An isoleucine sits in the middle of the site we are looking at, on a strand whose backbone is open for pairing. It belongs to our target, the tRNA threonylcarbamoyladenosine biosynthesis protein TsaE from a Bacillota bacterium.

Here is the target: MEAYFTSESLKQTQELAASLTPLLRPGDTLVLTGAMGAGKTHFVQALLAPICPGQLVQSPTFSLVNIYQAPQFSVFHVDFYRLNSEAELWAAGWEDYLDTTGLLLIEWGLRFPTALPLDYLQIELVATGESSRRLLLSPLGARGEQLKEEWLNAVASH

And here is our starting minibinder, 66 residues long: MSAEFDSDAKPLAIRVNDPDGGTVVRSVAERLDSEEKREEFRRALREAIEEVEENLERRRRRRRRR

Backbone model:
């Protein structure tokens, strides 16, 4: 049915993000949703800290894409929030992102759902308190489902 | 500092972060309203992707010398 994690602190949220990192494979897509200030970029910072040390991981709000370089794959951190239309997304070269074998991290991705890859894991961050969160997991496609199950299993095995 | 773009302009940019530090802005476009601008932005994106993939392969070769 519905899968989710709960977190009582920023540290727990960071630990959840870091537990996902070793499960990621080239070509994976994460769709990050939630209200402004829910912690999407903080989640990405924790996710990438183990594999992109020394790189400035920040919100793509100042740009369409921030590209990071991990040892196993490139990371394309994209934010749809500031685009005026899906046409603008495609005009900016979205097809080339979809053709890469890198990791695709999309903030506000449900603004243009028809532009998303066929497989992804959506993670919705819902604030339940000042530092507490619920992370709702919504997979699409076989790989998205596999990633969700692997993440649930990894957290349960701790 | 005065910004050349206001907060409503929504510029498009491609930022590349280096493992050794530093961030390079590959392209900035306020609007992609001509085929020339679209082609230039897309070319900058492809070049950025090629560069980071070459860096990745270079690092892999160095780790595999044994």
């Amino acid at each position: 049915m519905e899968a989710y994690f709960t977190s009582e602190s920023l540290k727990q949220t960071q630990e959840l993000a870091a537990s996902l990192t070793p499960l990621l494979r080239p070509g994976d897509t994460l769709v990050l949703t939630g209200a402004m200030g829910a912690g999407k970029t903080h989640f990405v910072q924790a996710l990438l800290a183990p594999i992109c040390p020394g790189q400035l991981v920040q919100s793509p709000t100042f740009s369409l894409v921030n590209i990071y370089q991990a040892p196993q794959f490139s990371v394309f951190h994209v934010d749809f929030y500031r685009l005026n239309s899906e046409a603008e997304l495609w005009a900016a070269g979205w097809e080339d992102y979809l053709d890469t074998t890198g990791l695709l991290l999309i903030e506000w991705g449900l603004r243009f759902p028809t532009a998303l890859p066929l497989d992804y894991l959506q993670i919705e961050l819902v604030a339940t308190g000042e530092s507490s969160r619920r992370l709702l997991l919504s997979p699409l496609g076989a790989r998205g489902e596999q990633l969700k199950e692997e993440w649930l299993n990894a957290v349960a095995s701790h | 500092m005065s910004a050349e773009f206001d907060s409503d302009a929504k510029p498009l940019a491609i930022r590349v972060n280096d493992p050794d530090g530093g961030t390079v802005v590959r392209s900035v476009a306020e609007r992609l309203d001509s085929e020339e601008k679209r082609e230039e932005f897309r070319r900058a994106l492809r070049e950025a992707i090629e560069e980071v993939e070459e860096n990745l392969e270079r690092r892999r070769r160095r780790r595999r010398r044994r």

Nothing here is measured; every structure and every effect is a prediction.

That isoleucine is the target's I67. The binder's first strand runs alongside it, while the binder's helix stretches from target A91, past D96, to the loop around Q72. Mutations are always in the binder, and each round builds on the best design so far, the baseline.

We begin with F41D, R42E and N55D, and the predicted binding call is a large loss. In the baseline, these helix residues rest on target A92, rest on G93 and hydrogen-bond to Q69, respectively. The variant cannot be placed reliably. Added acids may be unwelcome near the target's D96, though we cannot separate the three.

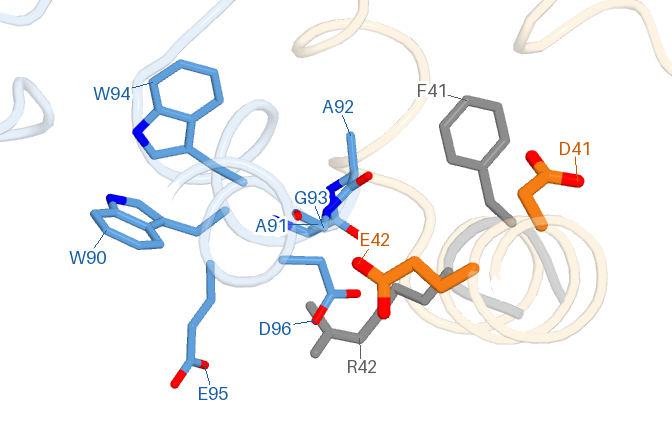
R42E and F41D are overlaid on the earlier pose beside target W90 to D96, with old side chains gray, new ones orange and target residues blue. Only one of the repeated predictions is pictured each time, with dashes for its possible hydrogen bonds; some don't hold up in repeat predictions, and the text doesn't count them.

In round two's K10E, R46V and L56I variant, predicted recognition of the target is far poorer. Loop residue K10 normally meets target R82, while on the helix R46 forms a salt bridge with target D96 and L56 lies against target P71 to F73. No dependable pose emerges. Valine cannot make that salt bridge, which is one plausible cost.

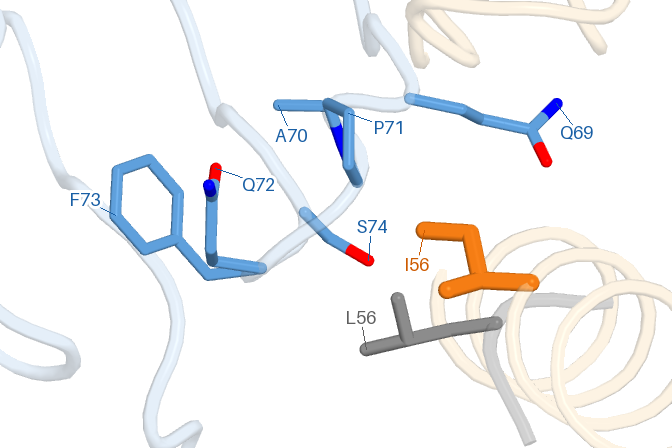
L56I is overlaid on the earlier pose, next to target Q69 to S74.

With V16L, G21Y and R46Q in round three, the computed affinity falls. On the first strand, leucine keeps valine's contact with target I67. On the second, glycine grazes target G54, and tyrosine finds no lasting partner. Glutamine still hydrogen-bonds to target D96 but lacks arginine's charge, so the missing salt bridge may matter.

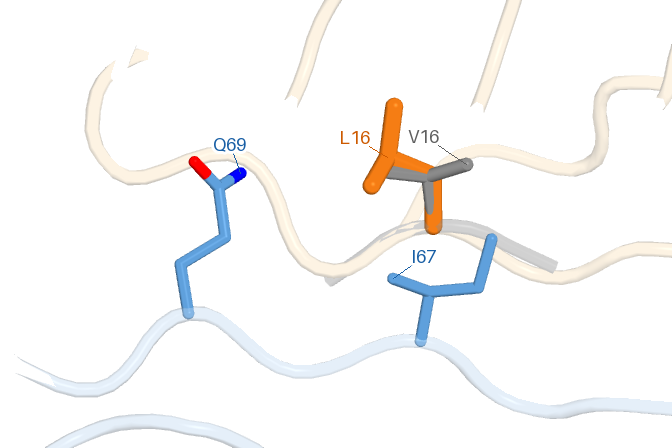
V16L appears with target I67 and Q69.

Round four's variant, L12N, R38V, L45F and A48F, should bind far less tightly than the baseline. Beforehand, strand residue L12 brushes target L83 and E88. On the helix, R38 meets target A91, L45 nestles against G93 and Y97, and A48 skims I67. The variant has no trustworthy pose; perhaps two phenylalanines crowd this helix face.

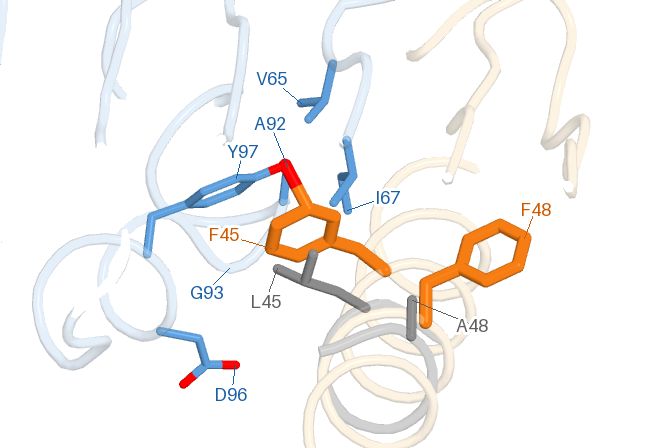
L45F and A48F are shown among target I67, G93, D96 and Y97.

Round five brings D18I, R46K and I49H, and the computed call is a heavy loss. Strand residue D18 only grazes target Q55 and Q69, but helix residue I49 sits against target F76 and D96, beside the R46 salt bridge. The new contacts are uncertain. Lysine keeps the charge with less reach, and polar histidine may suit F76 poorly.

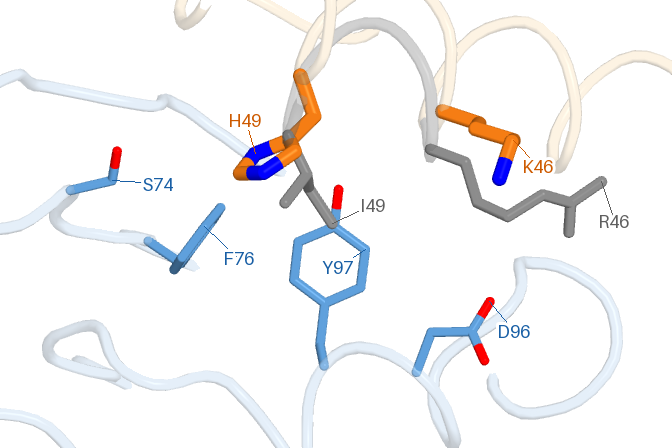
I49H and R46K face target S74, F76, D96 and Y97.

In round six, with V16L, N17L, F41Y and L45K, modelled recognition is much poorer. In the baseline, V16 touches target I67, N17 hydrogen-bonds to I67 and Q69, and F41 and L45 cover target A92, G93 and Y97. We get no reliable placement. Burying a charged lysine on that largely nonpolar patch could be expensive.

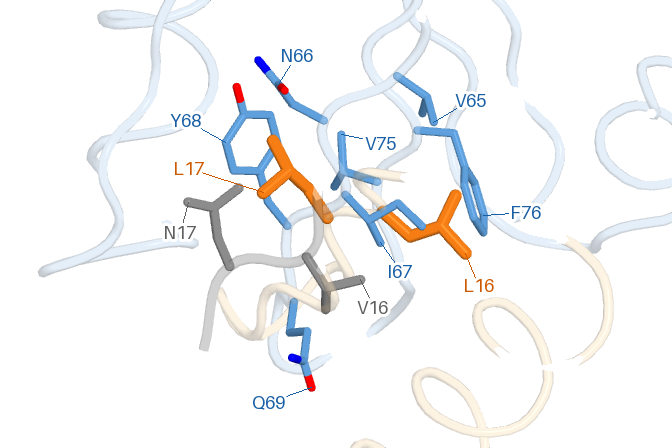
N17L and V16L are overlaid on the earlier pose along target V65 to Q69.

With S27A, E50A, L56I and R60Q in round seven, predicted affinity rises. Binder positions 27, on the second strand, and 50, on the helix, hold no steady contact before or after. Isoleucine keeps target Q72 and F73 and trades P71 for Q69 and S74. Glutamine hydrogen-bonds to target Q72, whose backbone the arginine held, while binder N55 loses its bond to target Q69.

The branched isoleucine may fit this loop better, and alanine may stabilize the helix, but no mutation is isolated. Notice that L56I also appears in round two's loss, in different company. All four mutations go into the new baseline.

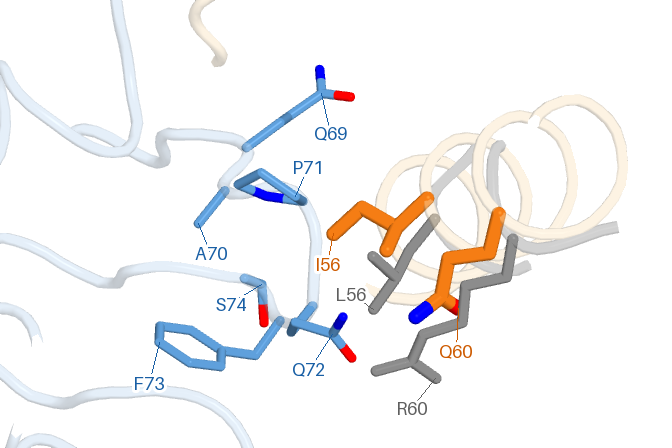
L56I and R60Q sit beside target Q69 to S74.

Round eight's I56F, R59H, Q60S and R63F variant should bind much more weakly than that baseline. Phenylalanine at 56 touches target P71, Q72 and F73 but gives up Q69 and S74. The other three, toward the helix's end, lose their hydrogen bonds to target Q69, Q72 and the P71 backbone. Long polar side chains seem better able to reach this loop.

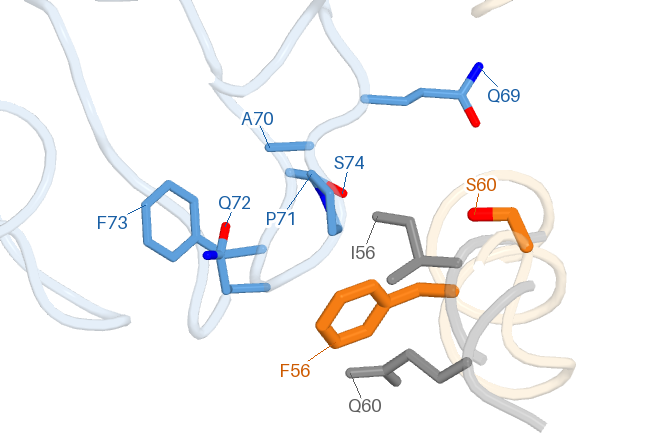
I56F and Q60S are drawn with target Q69 to S74.

For P11N, R42M and R63P in round nine, the prediction is a large loss. Loop residue P11 lightly touches target F62 and S63, and the two arginines hydrogen-bond to the target backbone at A91 and P71. The variant's pose is unresolved. Neither methionine nor proline has a side-chain donor, and proline may also disrupt the helix.

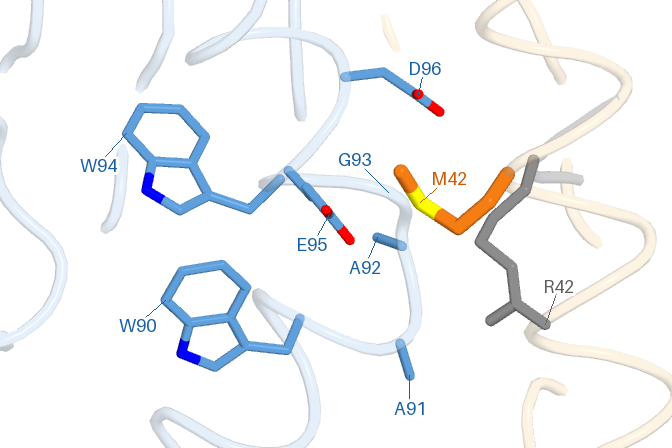
R42M is overlaid on the earlier pose near target W90 to D96.

In round ten's I14V, V52A and I56Y variant, recognition is expected to be far poorer. Strand residue I14 normally leans on target V65, helix residue V52 on target I67 and Q69, and I56 on the loop around target Q72. No convincing pose results. Trimming two side chains may leave gaps, while tyrosine may be too bulky.

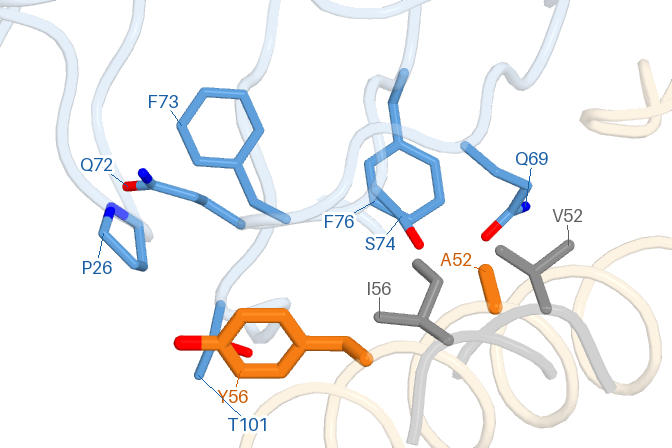
I56Y and V52A appear with target Q69, Q72, F73, S74 and F76.

With A3D, A29V and R62E in round eleven, modelled affinity rises. These positions lie in a loop, the second strand and the helix, and none steadily touches the target before or after. Binder R63 gains packing against target P71, but the contacts do not really explain the improvement. An effect on the binder's own fold or charge is possible. We carry all three forward.

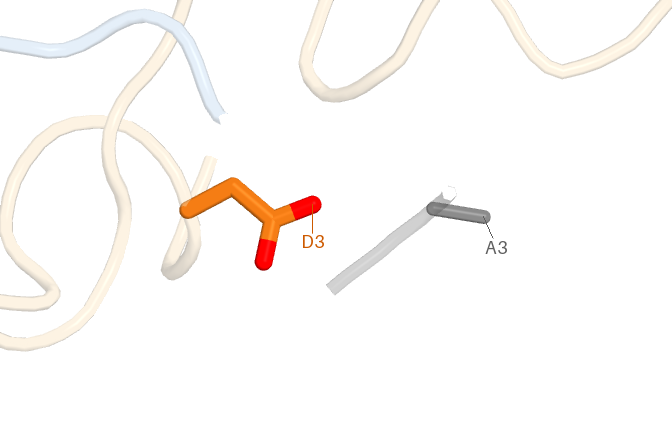
A3D is shown with the old binder laid onto the new pose and no target residue close enough to draw.

Round twelve's A48L, V52T and R63F variant should bind far less tightly than this new baseline. Leucine loses alanine's faint touch on target I67. Threonine keeps target Q69 and hydrogen-bonds to S74 but leaves I67, which binder I14 now reaches. Phenylalanine loses both the hydrogen bond and the packing at target P71. The new contacts apparently fail to repay the lost ones.

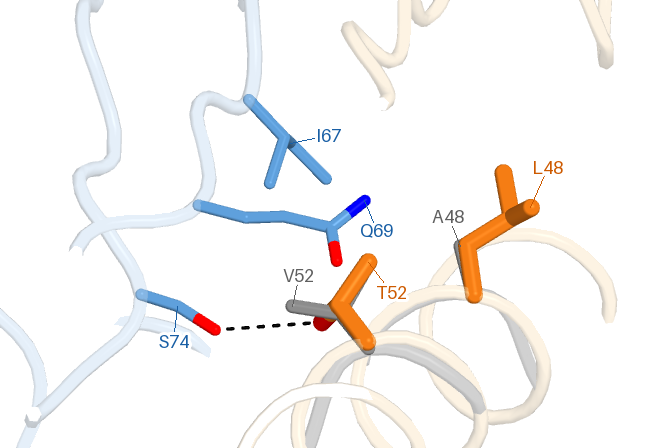
V52T and A48L are seen with target I67, Q69 and S74.

Round thirteen combines K10R, A13L, L32F and I56G, and the predicted call is a steep loss. Binder position 10 moves from target R82 to F62, position 13 keeps its strand pairing, and loop position 32 stays on target A91 and A92. Glycine loses all of isoleucine's contacts and may loosen the helix. That could outweigh gains elsewhere, including a salt bridge from binder R31 to target E88.

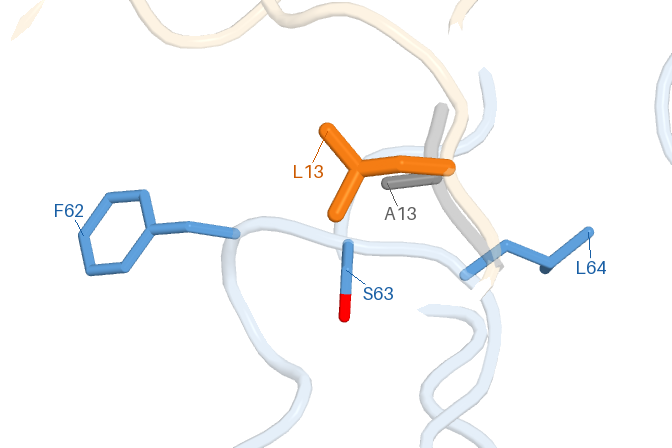
A13L lies beside target F62, S63 and L64.

In round fourteen, with R15H, N17L and I56Y, computed recognition is much poorer. The strand pairing survives, and histidine adds a hydrogen bond to target N66. Leucine packs more widely but loses asparagine's side-chain bond to the target's I67 backbone. Tyrosine touches target P71 and Q72, abandoning Q69, F73 and S74, and binder R63 lets go of P71. These losses seem to dominate, despite new hydrogen bonds from binder R42 and N55.

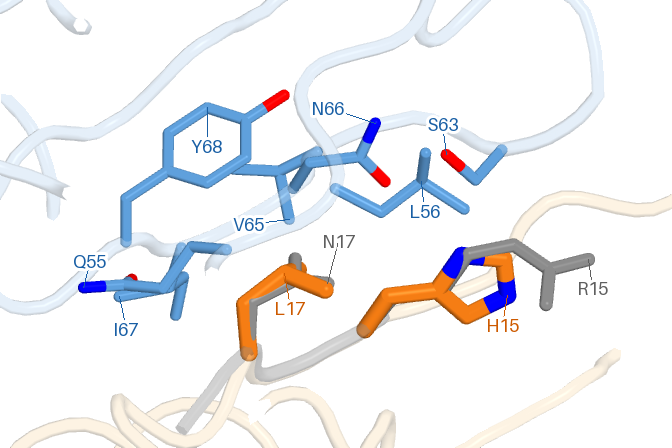
N17L and R15H are shown with target Q55, S63 and V65 to Y68.

With P11Y, R42T and Q60S in round fifteen, predicted affinity falls sharply. In this baseline, P11 skims target F62 and S63, while R42 and Q60 hydrogen-bond to the target backbone at A91 and P71. We cannot place the variant with confidence. Threonine and serine can donate hydrogen bonds, but are probably too short here.

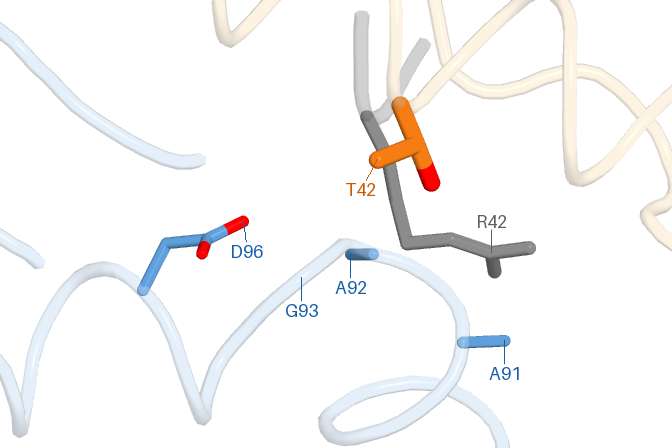
R42T is overlaid on the earlier pose by target A91, A92, G93 and D96.

Round sixteen's L12D, A13N and R38W variant should bind far more weakly. Binder position 12 leaves target E88, and position 13 loses its backbone pairing with target L64 and V65. Tryptophan extends arginine's contact with target A91 to E88 and A92. The pose shifts, with binder V25 now pairing with target I67. Repulsion between the new aspartate and E88 may help dislodge the first strand.

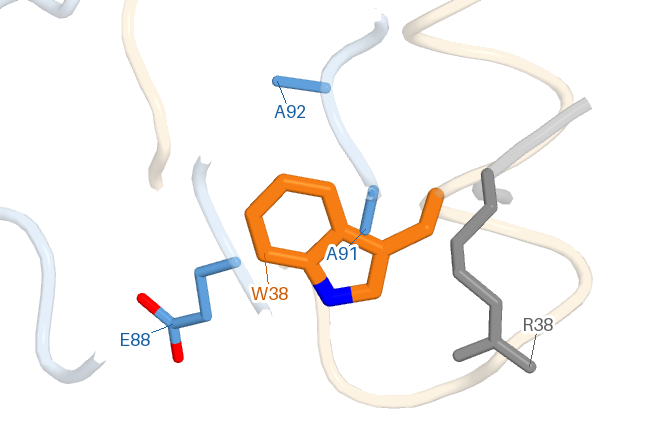
R38W appears against target E88, A91 and A92.

So the best design is round eleven's, carrying A3D, S27A, A29V, E50A, L56I, R60Q and R62E. It is predicted to bind far better than the start, with a confidently modelled interface.

Here is its sequence: MSDEFDSDAKPLAIRVNDPDGGTVVRAVVERLDSEEKREEFRRALREAIAEVEENIERRQRERRRR

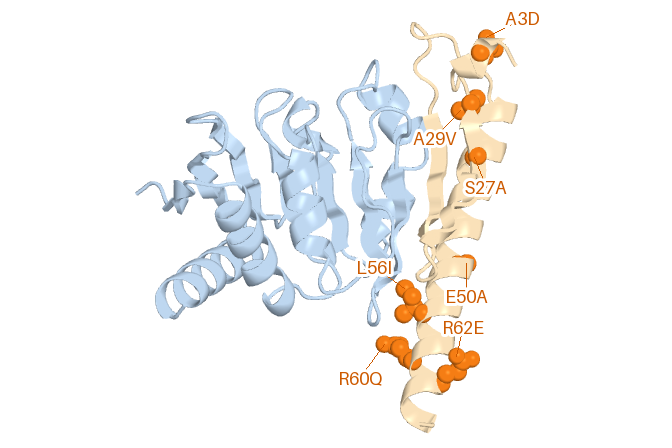
The whole final complex shows the target in pale blue, the binder in pale orange and the mutated side chains as orange spheres.

What does this target want? Since the mutations come in groups, our reading of each position is an inference. The predictions favor a binder strand, A13 to N17, paired with the target backbone from L64 to Q69, with nonpolar I14 and V16 over target V65 and I67 and asparagine at 17. Along the helix, they favor hydrophobic F41, L45, I49 and V52, arginine at 46 for target D96, and isoleucine at 56 against target Q69 and Q72 to S74. Binder positions 42, 59, 60 and 63 suit long hydrogen-bond donors that reach target Q69 and the backbone at A91 and P71.

The predictions disfavor combinations that put acids near target E88 or D96, add charge or bulk to the helix's hydrophobic face, place an aromatic or glycine at binder position 56, or shorten those long donors.